Recognizing this site on a FadR family transcriptional regulator from Arachnia meant handling several kinds of chemistry at once. Leucines and a proline formed an oily patch, with acidic side chains, arginines and exposed backbone close by. A binder had to cover the nonpolar surface without leaving the neighboring polar groups buried and unpaired.

The target sequence: MRRSGNGQRSPRTGMTRATETVERIKQLIATSGLRPGDCLPSESDLCDSLGVSRSSLREAVRTLSTLEIVEVQHGRGTFVGNATLRPLVETLAFRMNMLPGKHQHALLEVVEVRRGIDLGEAEQVCSTLRGTGDEELHWLVDRITEATGEGKPFAELDRGFHVTLMNRAGRRIIADLVAACWDVQTMTLAKLPPGTVTDLPGAHAEILGAAEAGDVDGYRRAVCTHYEPLLERFRR

The starting design, an 84-residue minibinder: MDAFDRYGLPAYNPNASREELRRAEAQFERSNREAIEALDPENRARVEQRLRRVRRAIETEPAESVFYALKRVYSLIKFKLAQQ

Computed backbone of the complex, before any changes:
């Protein structure tokens, strides 16, 4: 007579506890009012507060550090990180580089995301910038125009224009997403033939002019003019 | 500006004398008195234990280490209050 063995497929305890610990640390950071650059409690005090082993805590901290939600500074402690989008950029660029022969199509999708963001933000940008004369945005337009006329690279200026425009409109998360799109493009371009273009001189002055005039329809038209030559190049 | 400019932490001074460190620790306790008193007894005892460790460290450790120990105690207080 045999007692039945319980051949169960239980979740792995270490993974479940580390996953729970990650979420609990994130929640405590948020509810404690800790900000980027602030130090977390000591490792021993975190273990005590959370009721977890040092092994589970270290695994959770490693995960949080990889996500840049925290930063480990050896000899000084563990700090609240800036939670940048760099992990997204790295993963997305990796995925795009895994598509041999399809890098150009993947770049088209990223450009289409940028265009969609600009079109979708038209009302917010125009309402916020109406009647302004932002010195940095105008400087960027002038520098892009100058570089284009001289046949010089302008990708950094172009990135700066789009990111600064969203920040001036009060769209911080959107600005981060725009920056991430540009960074993915940059990392992907390193794998393509020289002369592959993801930036063309466009309608930067027209976009800014429409924004400062509060002209939503003009802004959308300028965005379409800005992106159309680039999109046509990739659709071929 | 460094991370010690937050309310409730003493001004960072990596060249502080031991006397200046004792004053910084005392200032920390004064600035955080209400928060520490709001902790339940077990959490308050834990914080007090950590502060005793800081006071001992003042006599032997570099000033930088003492200031970072205070940062960790500050965050412990905030974590424990959030859990209550």
């Amino acid at each position: 007579m045999r007692r039945s063995g319980n051949g169960q497929r239980s979740p792995r305890t270490g993974m479940t506890r580390a996953t729970e610990t990650v979420e609990r640390i994130k929640q405590l950071i948020a509810t404690s009012g800790l900000r980027p650059g602030d130090c977390l409690p000591s490792e021993s005090d975190l273990c005590d507060s959370l009721g977890v082993s040092r092994s589970s805590l270290r695994e959770a901290v490693r995960t949080l550090s990889t996500l840049e939600i925290v930063e480990v500074q050896h000899g000084r402690g563990t700090f609240v990180g800036n939670a940048t989008l760099r992990p997204l950029v790295e993963t997305l660029a990796f995925r795009m580089n895994m598509l041999p022969g399809k890098h150009q199509h993947a770049l088209l999708e990223v450009v289409e995301v940028r265009r969609g963001i600009d079109l979708g933000e038209a009302e917010q940008v125009c309402s916020t910038l109406r009647g302004t004369g932002d010195e940095e945005l105008h400087w960027l337009v002038d520098r892009i125009t100058e570089a284009t006329g001289e046949g010089k690279p302008f990708a950094e200026l172009d990135r700066g224009f789009h990111v600064t425009l969203m920040n001036r409109a009060g769209r911080r998360i959107i600005a981060d997403l725009v920056a991430a799109c540009w960074d993915v493009q940059t990392m992907t371009l390193a794998k393509l033939p020289p002369g592959t273009v993801t930036d063309l001189p466009g309608a930067h002055a027209e976009i800014l002019g429409a924004a400062e005039a509060g002209d939503v329809d003009g802004y959308r038209r300028a965005v379409c003019t800005h992106y159309e030559p680039l999109l046509e190049r990739f659709r071929r | 500006m460094d991370a010690f400019d937050r309310y409730g932490l003493p001004a960072y001074n990596p060249n502080a004398s031991r006397e200046e460190l004792r004053r910084a620790e005392a200032q920390f306790e004064r600035s955080n008195r209400e928060a520490i008193e709001a902790l339940d007894p077990e959490n308050r005892a834990r914080v007090e234990q950590r502060l005793r460790r800081v006071r001992r460290a003042i006599e032997t450790e570099p000033a930088e280490s003492v200031f970072y120990a205070l940062k960790r105690v500050y965050s412990l207080i905030k974590f424990k209050l959030a859990q209550q």

All structures and outcomes here were computed rather than measured, and real binding may differ. The binder lay against the site mainly through its fourth helix, with help from its first and third. Each mutant was made from the best design so far, the incumbent, and compared with it.

S75T added a methyl group to a fourth-helix serine that touched the target's Leu34, Leu40 and Pro41 and hydrogen-bonded to its Cys39 backbone. This mutant was expected to bind less avidly than the incumbent. Threonine kept those contacts and also leaned on Cys39, so the extra bulk may have crowded a snug spot.

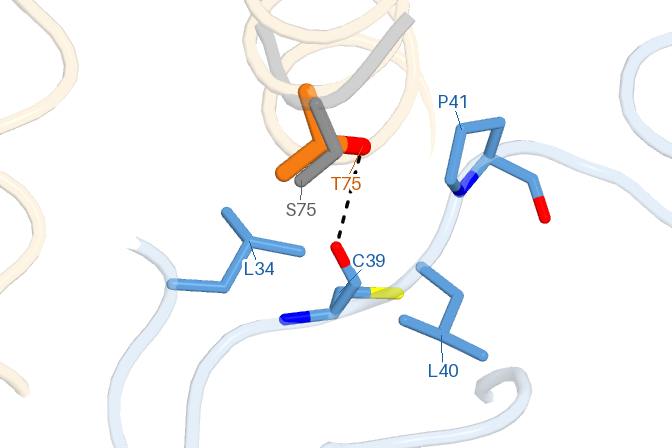
S75T beside target Leu34, Cys39, Leu40 and Pro41, with the old side chain gray, the new one orange and target residues blue. Throughout, dashed lines are the polar contacts of just the one model drawn; the text goes by what most predictions agree on, which may be fewer bonds.

Q83M replaced a glutamine near the end of that helix, which rested on target Leu28 and hydrogen-bonded to the backbone of target Ser49. In this mutant, the binder's predicted hold was far stronger. Methionine gave up the hydrogen bond and packed against both residues, probably a better match for the oily patch. Binder Tyr7 also picked up target Asp38. This mutant became the incumbent.

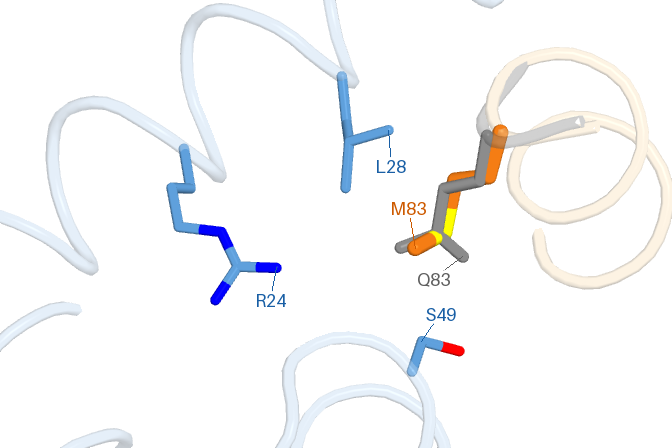
Q83M with target Arg24, Leu28 and Ser49.

Next door, A82H enlarged an alanine nestled against target Thr31 and Ser32. With this replacement, computed affinity fell. Histidine hydrogen-bonded to Thr31 but lost Ser32, suggesting that the new bond did not repay the cost of accommodating a ring.

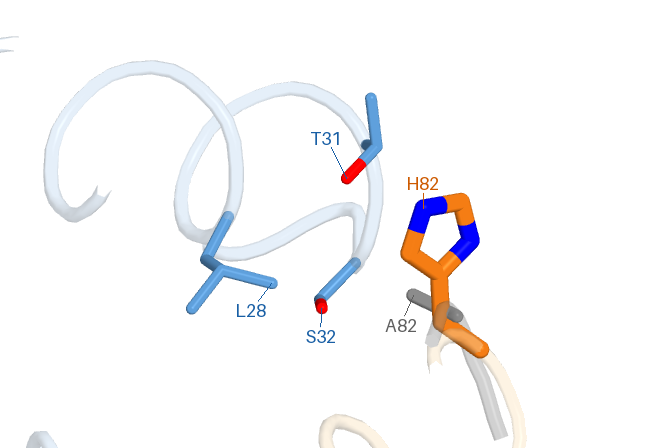
A82H with target Leu28, Thr31 and Ser32.

F79M changed the fourth-helix phenylalanine that spanned the target's Leu28, Ser32, Leu34, Pro41 and Leu46. The modelled binding verdict was unfavorable. Methionine reached only target Leu28, Pro41 and Ser49, and its flexible chain may have settled less firmly than the ring.

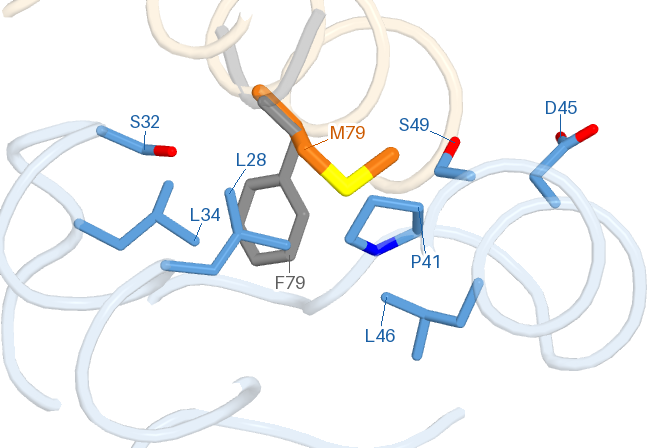
F79M amid target Leu28, Leu34, Pro41 and Ser49.

S75I put a larger, nonpolar residue in place of the serine bonded to the target's Cys39 backbone. Predicted affinity was far lower than the incumbent's. No reliable bound arrangement emerged. Isoleucine is bulkier than threonine and has no hydroxyl, so it plausibly combined crowding with a lost hydrogen bond.

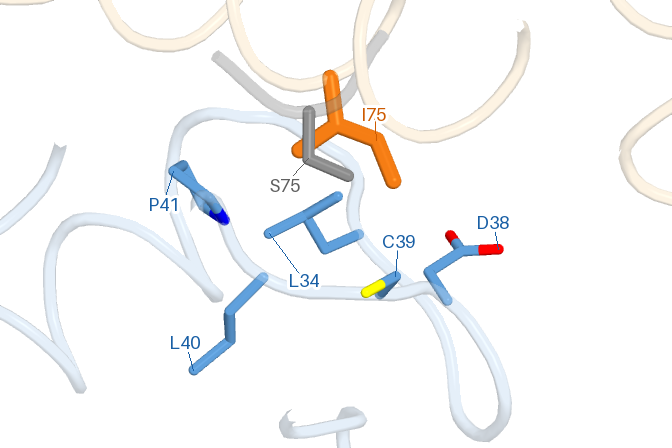
S75I with target Leu34, Cys39, Leu40 and Pro41.

F79I exchanged the ring over the target's leucine patch for a branched aliphatic side chain. When it came to predicted binding, things stayed about where they were, and the incumbent kept phenylalanine. Isoleucine still met target Leu28, Leu34 and Pro41, implying that aromaticity was dispensable here.

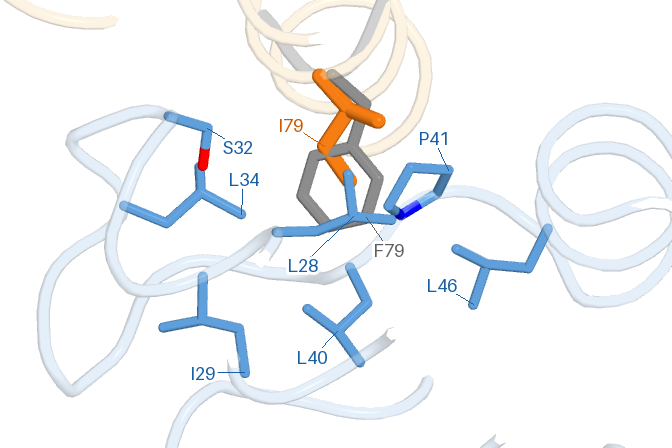
F79I facing target Leu28, Leu34, Pro41 and Leu46.

F79G removed that same side chain from the leucine patch altogether. The resulting binder was expected to bind far less avidly, and it could not be placed on the target with confidence. Glycine probably left the patch uncovered and may also have loosened the helix.

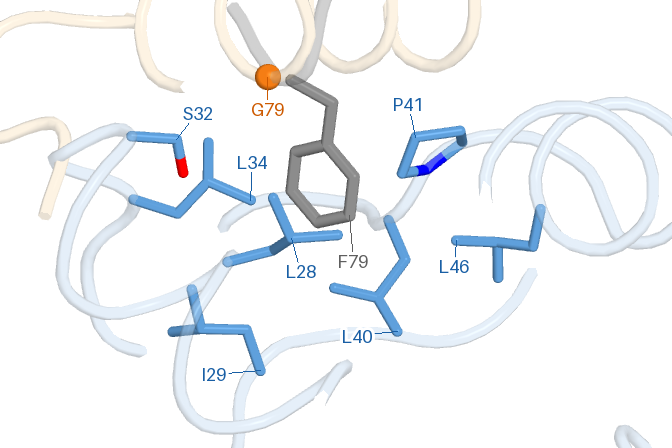
F79G laid onto the earlier design's pose, near target Leu28, Leu34 and Pro41.

F79T offered the patch a small, branched, partly polar residue instead of the ring. The binder's modelled hold was essentially unchanged, and the replacement was not kept. Threonine retained target Leu28 and Pro41. Since it branches near the backbone as isoleucine does, compact shape may have mattered more than reach.

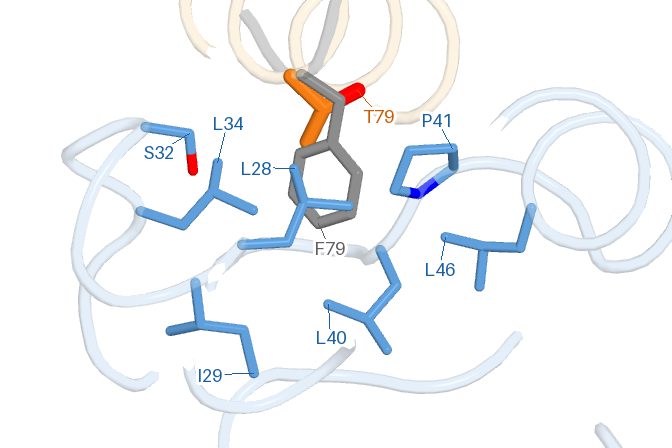
F79T facing target Leu28, Leu34 and Pro41.

R72V shortened a fourth-helix arginine that lay along the target's Cys39, Pro41 and Ser42 and hydrogen-bonded to its Arg76 backbone. Computed affinity fell sharply. Valine preserved the packing but not the bond, which points to the long polar side chain as important. A new bond from binder Tyr68 to that backbone apparently could not compensate.

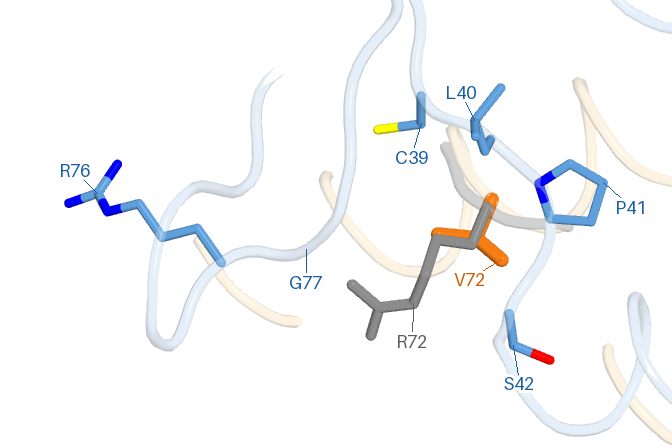
R72V with target Cys39, Pro41, Ser42 and Arg76.

R50E reversed the charge of a third-helix arginine salt-bridged to target Asp45. The verdict on predicted binding was unfavorable. Glutamate now sat near that same aspartate, presumably turning attraction into repulsion.

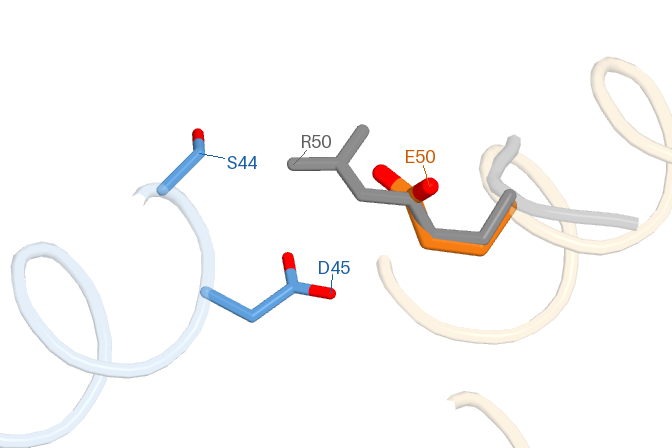
R50E beside target Ser44 and Asp45.

R46K, one turn away, kept the positive charge of an arginine paired with target Asp48. Modelled affinity was similar to that of the incumbent, which stayed in place. Lysine only grazed Asp48, so this salt bridge seemed to contribute little.

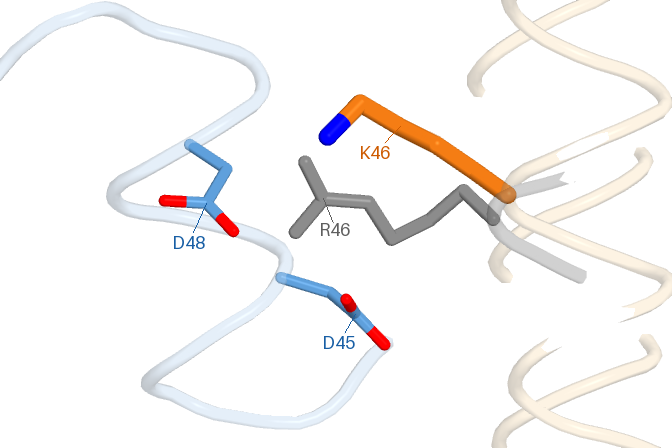
R46K beside target Asp45 and Asp48.

Y7E replaced a first-helix tyrosine that touched and hydrogen-bonded to target Asp38. As for predicted binding, it hardly moved, and tyrosine was retained. Glutamate made no lasting target contact, suggesting that the original interaction was peripheral.

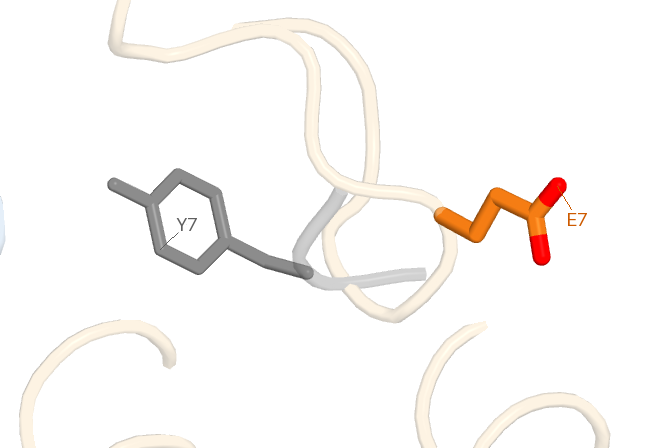
Y7E with the old binder laid onto the new pose and no target residue close enough to draw.

F79Y added a hydroxyl to the ring seated among the target's leucines and Pro41. This mutant was expected to bind far less avidly than the incumbent. Tyrosine kept only target Leu28, and binder Met83 lost its packing too. A polar tip on an already long side chain probably could not be buried there, displacing the end of the helix.

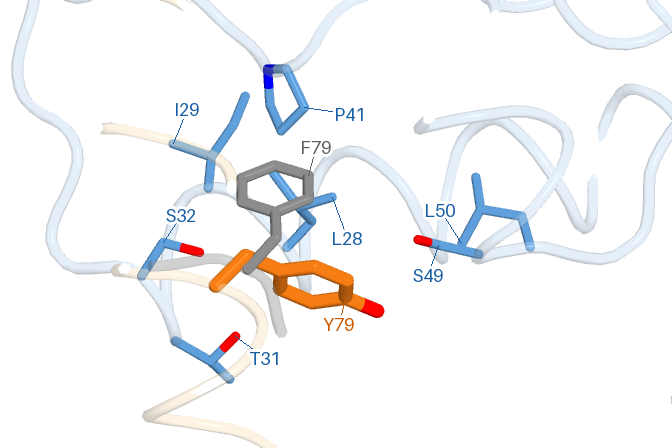
F79Y with target Leu28, Ile29, Ser32 and Pro41.

L76V trimmed a fourth-helix leucine lying against target Pro41 and Asp45. The binder's computed hold was much weaker. Valine touched the same residues, so its own contacts did not explain the loss. Its poorer fit to helices and shifts in neighboring packing were possible causes.

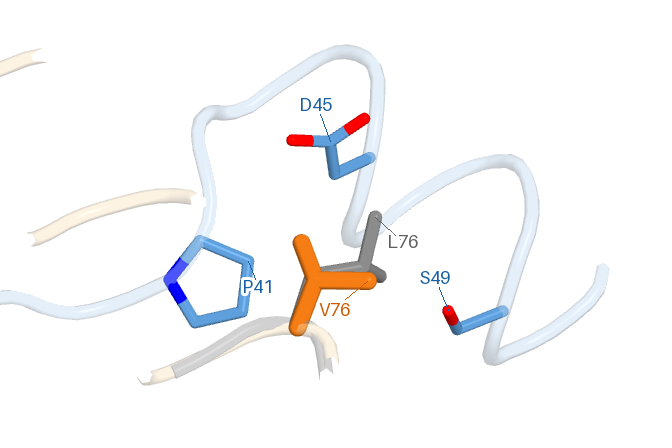
L76V with target Pro41, Asp45 and Ser49.

K78F put an aromatic ring where a fourth-helix lysine had just brushed target Ser32. Predicted affinity dropped steeply. The new residue made a backbone hydrogen bond to Ser32, but its ring found no packing on the target. Binder Tyr7 lost target Asp38 and binder Arg72 lost target Pro41, though such losses were tolerated in other mutants, leaving the size of the drop unexplained.

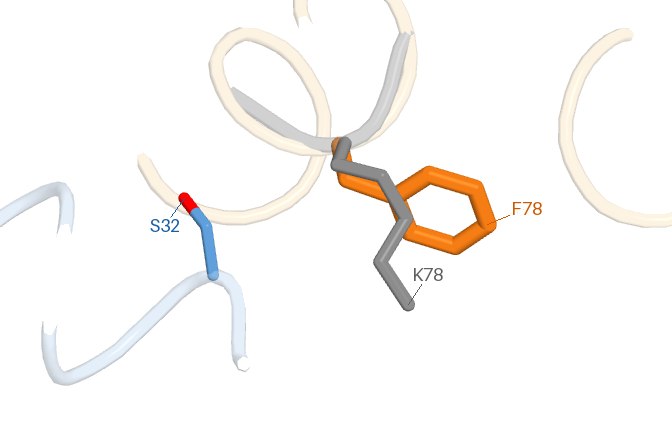
K78F beside target Ser32.

S17T altered a binder loop serine that had no persistent contact with the target. The modelled binding verdict was neutral, and the incumbent stood. Threonine likewise stayed clear of the interface, the likely reason it made little difference.

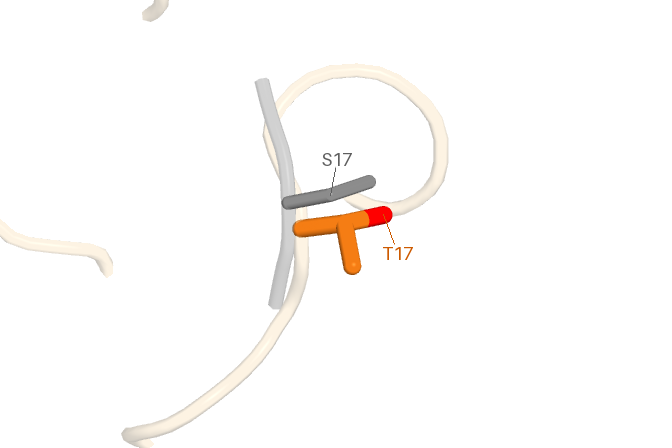
S17T, with no target residue near enough to show.

K71G removed a fourth-helix lysine side chain that rested on target Cys39. Here, predicted binding got better. Glycine scarcely met Cys39, and binder Arg72 lost its contact there, but binder Tyr7 gained a hydrogen bond to that cysteine's backbone and binder Phe79 reached target Ile29. Clearing away the lysine may have let the surfaces settle together. This replacement was carried forward.

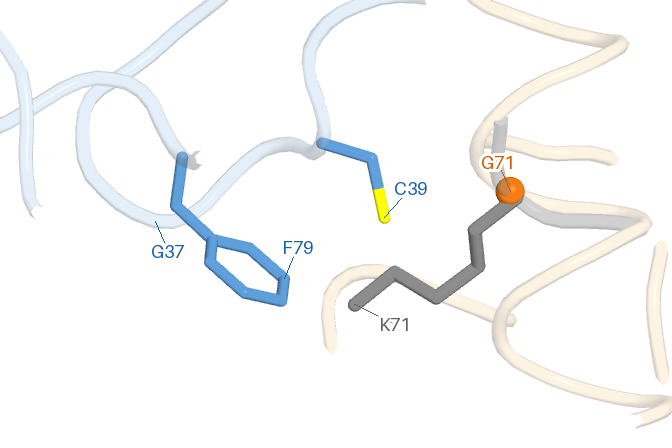
K71G with target Gly37, Cys39 and Phe79.

The best design overall combined Q83M and K71G. It had a confidently modelled interface and was predicted to bind far better than the start.

Its sequence: MDAFDRYGLPAYNPNASREELRRAEAQFERSNREAIEALDPENRARVEQRLRRVRRAIETEPAESVFYALGRVYSLIKFKLAMQ

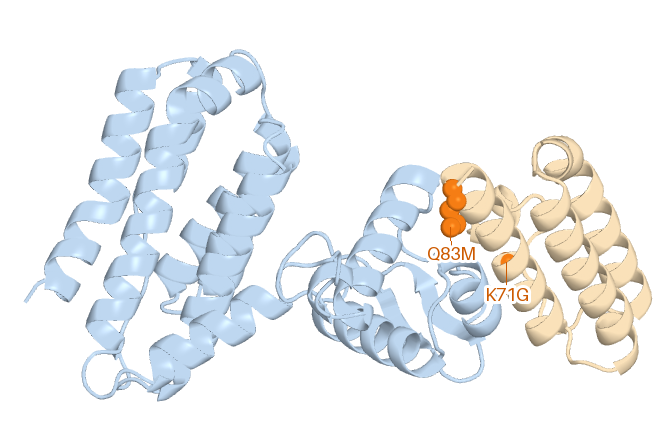
The final complex, with the target pale blue, the binder pale orange and the changes Q83M and K71G as orange spheres.

Taken together, the predictions favored a fourth helix that covered the target's oily patch and satisfied the backbone beside it. On the binder, that meant methionine at 83, leucine at 76 and phenylalanine at 79, where isoleucine or threonine served about equally well. Binder Ser75 and Arg72 supplied hydrogen bonds to the target's backbone, while binder Arg50 answered the charge of target Asp45. Small residues were preferred at binder positions 71 and 82, and positions 7, 17 and 46 tolerated the replacements tried.

The predictions argued against adding bulk at binder positions 75 or 82, placing valine at 72 or 76, making 50 acidic, or trading Lys78 for phenylalanine. At 79 they disfavored methionine and, more strongly, glycine and tyrosine: the patch appeared to want a firm side chain with no hydroxyl pushed deep into it.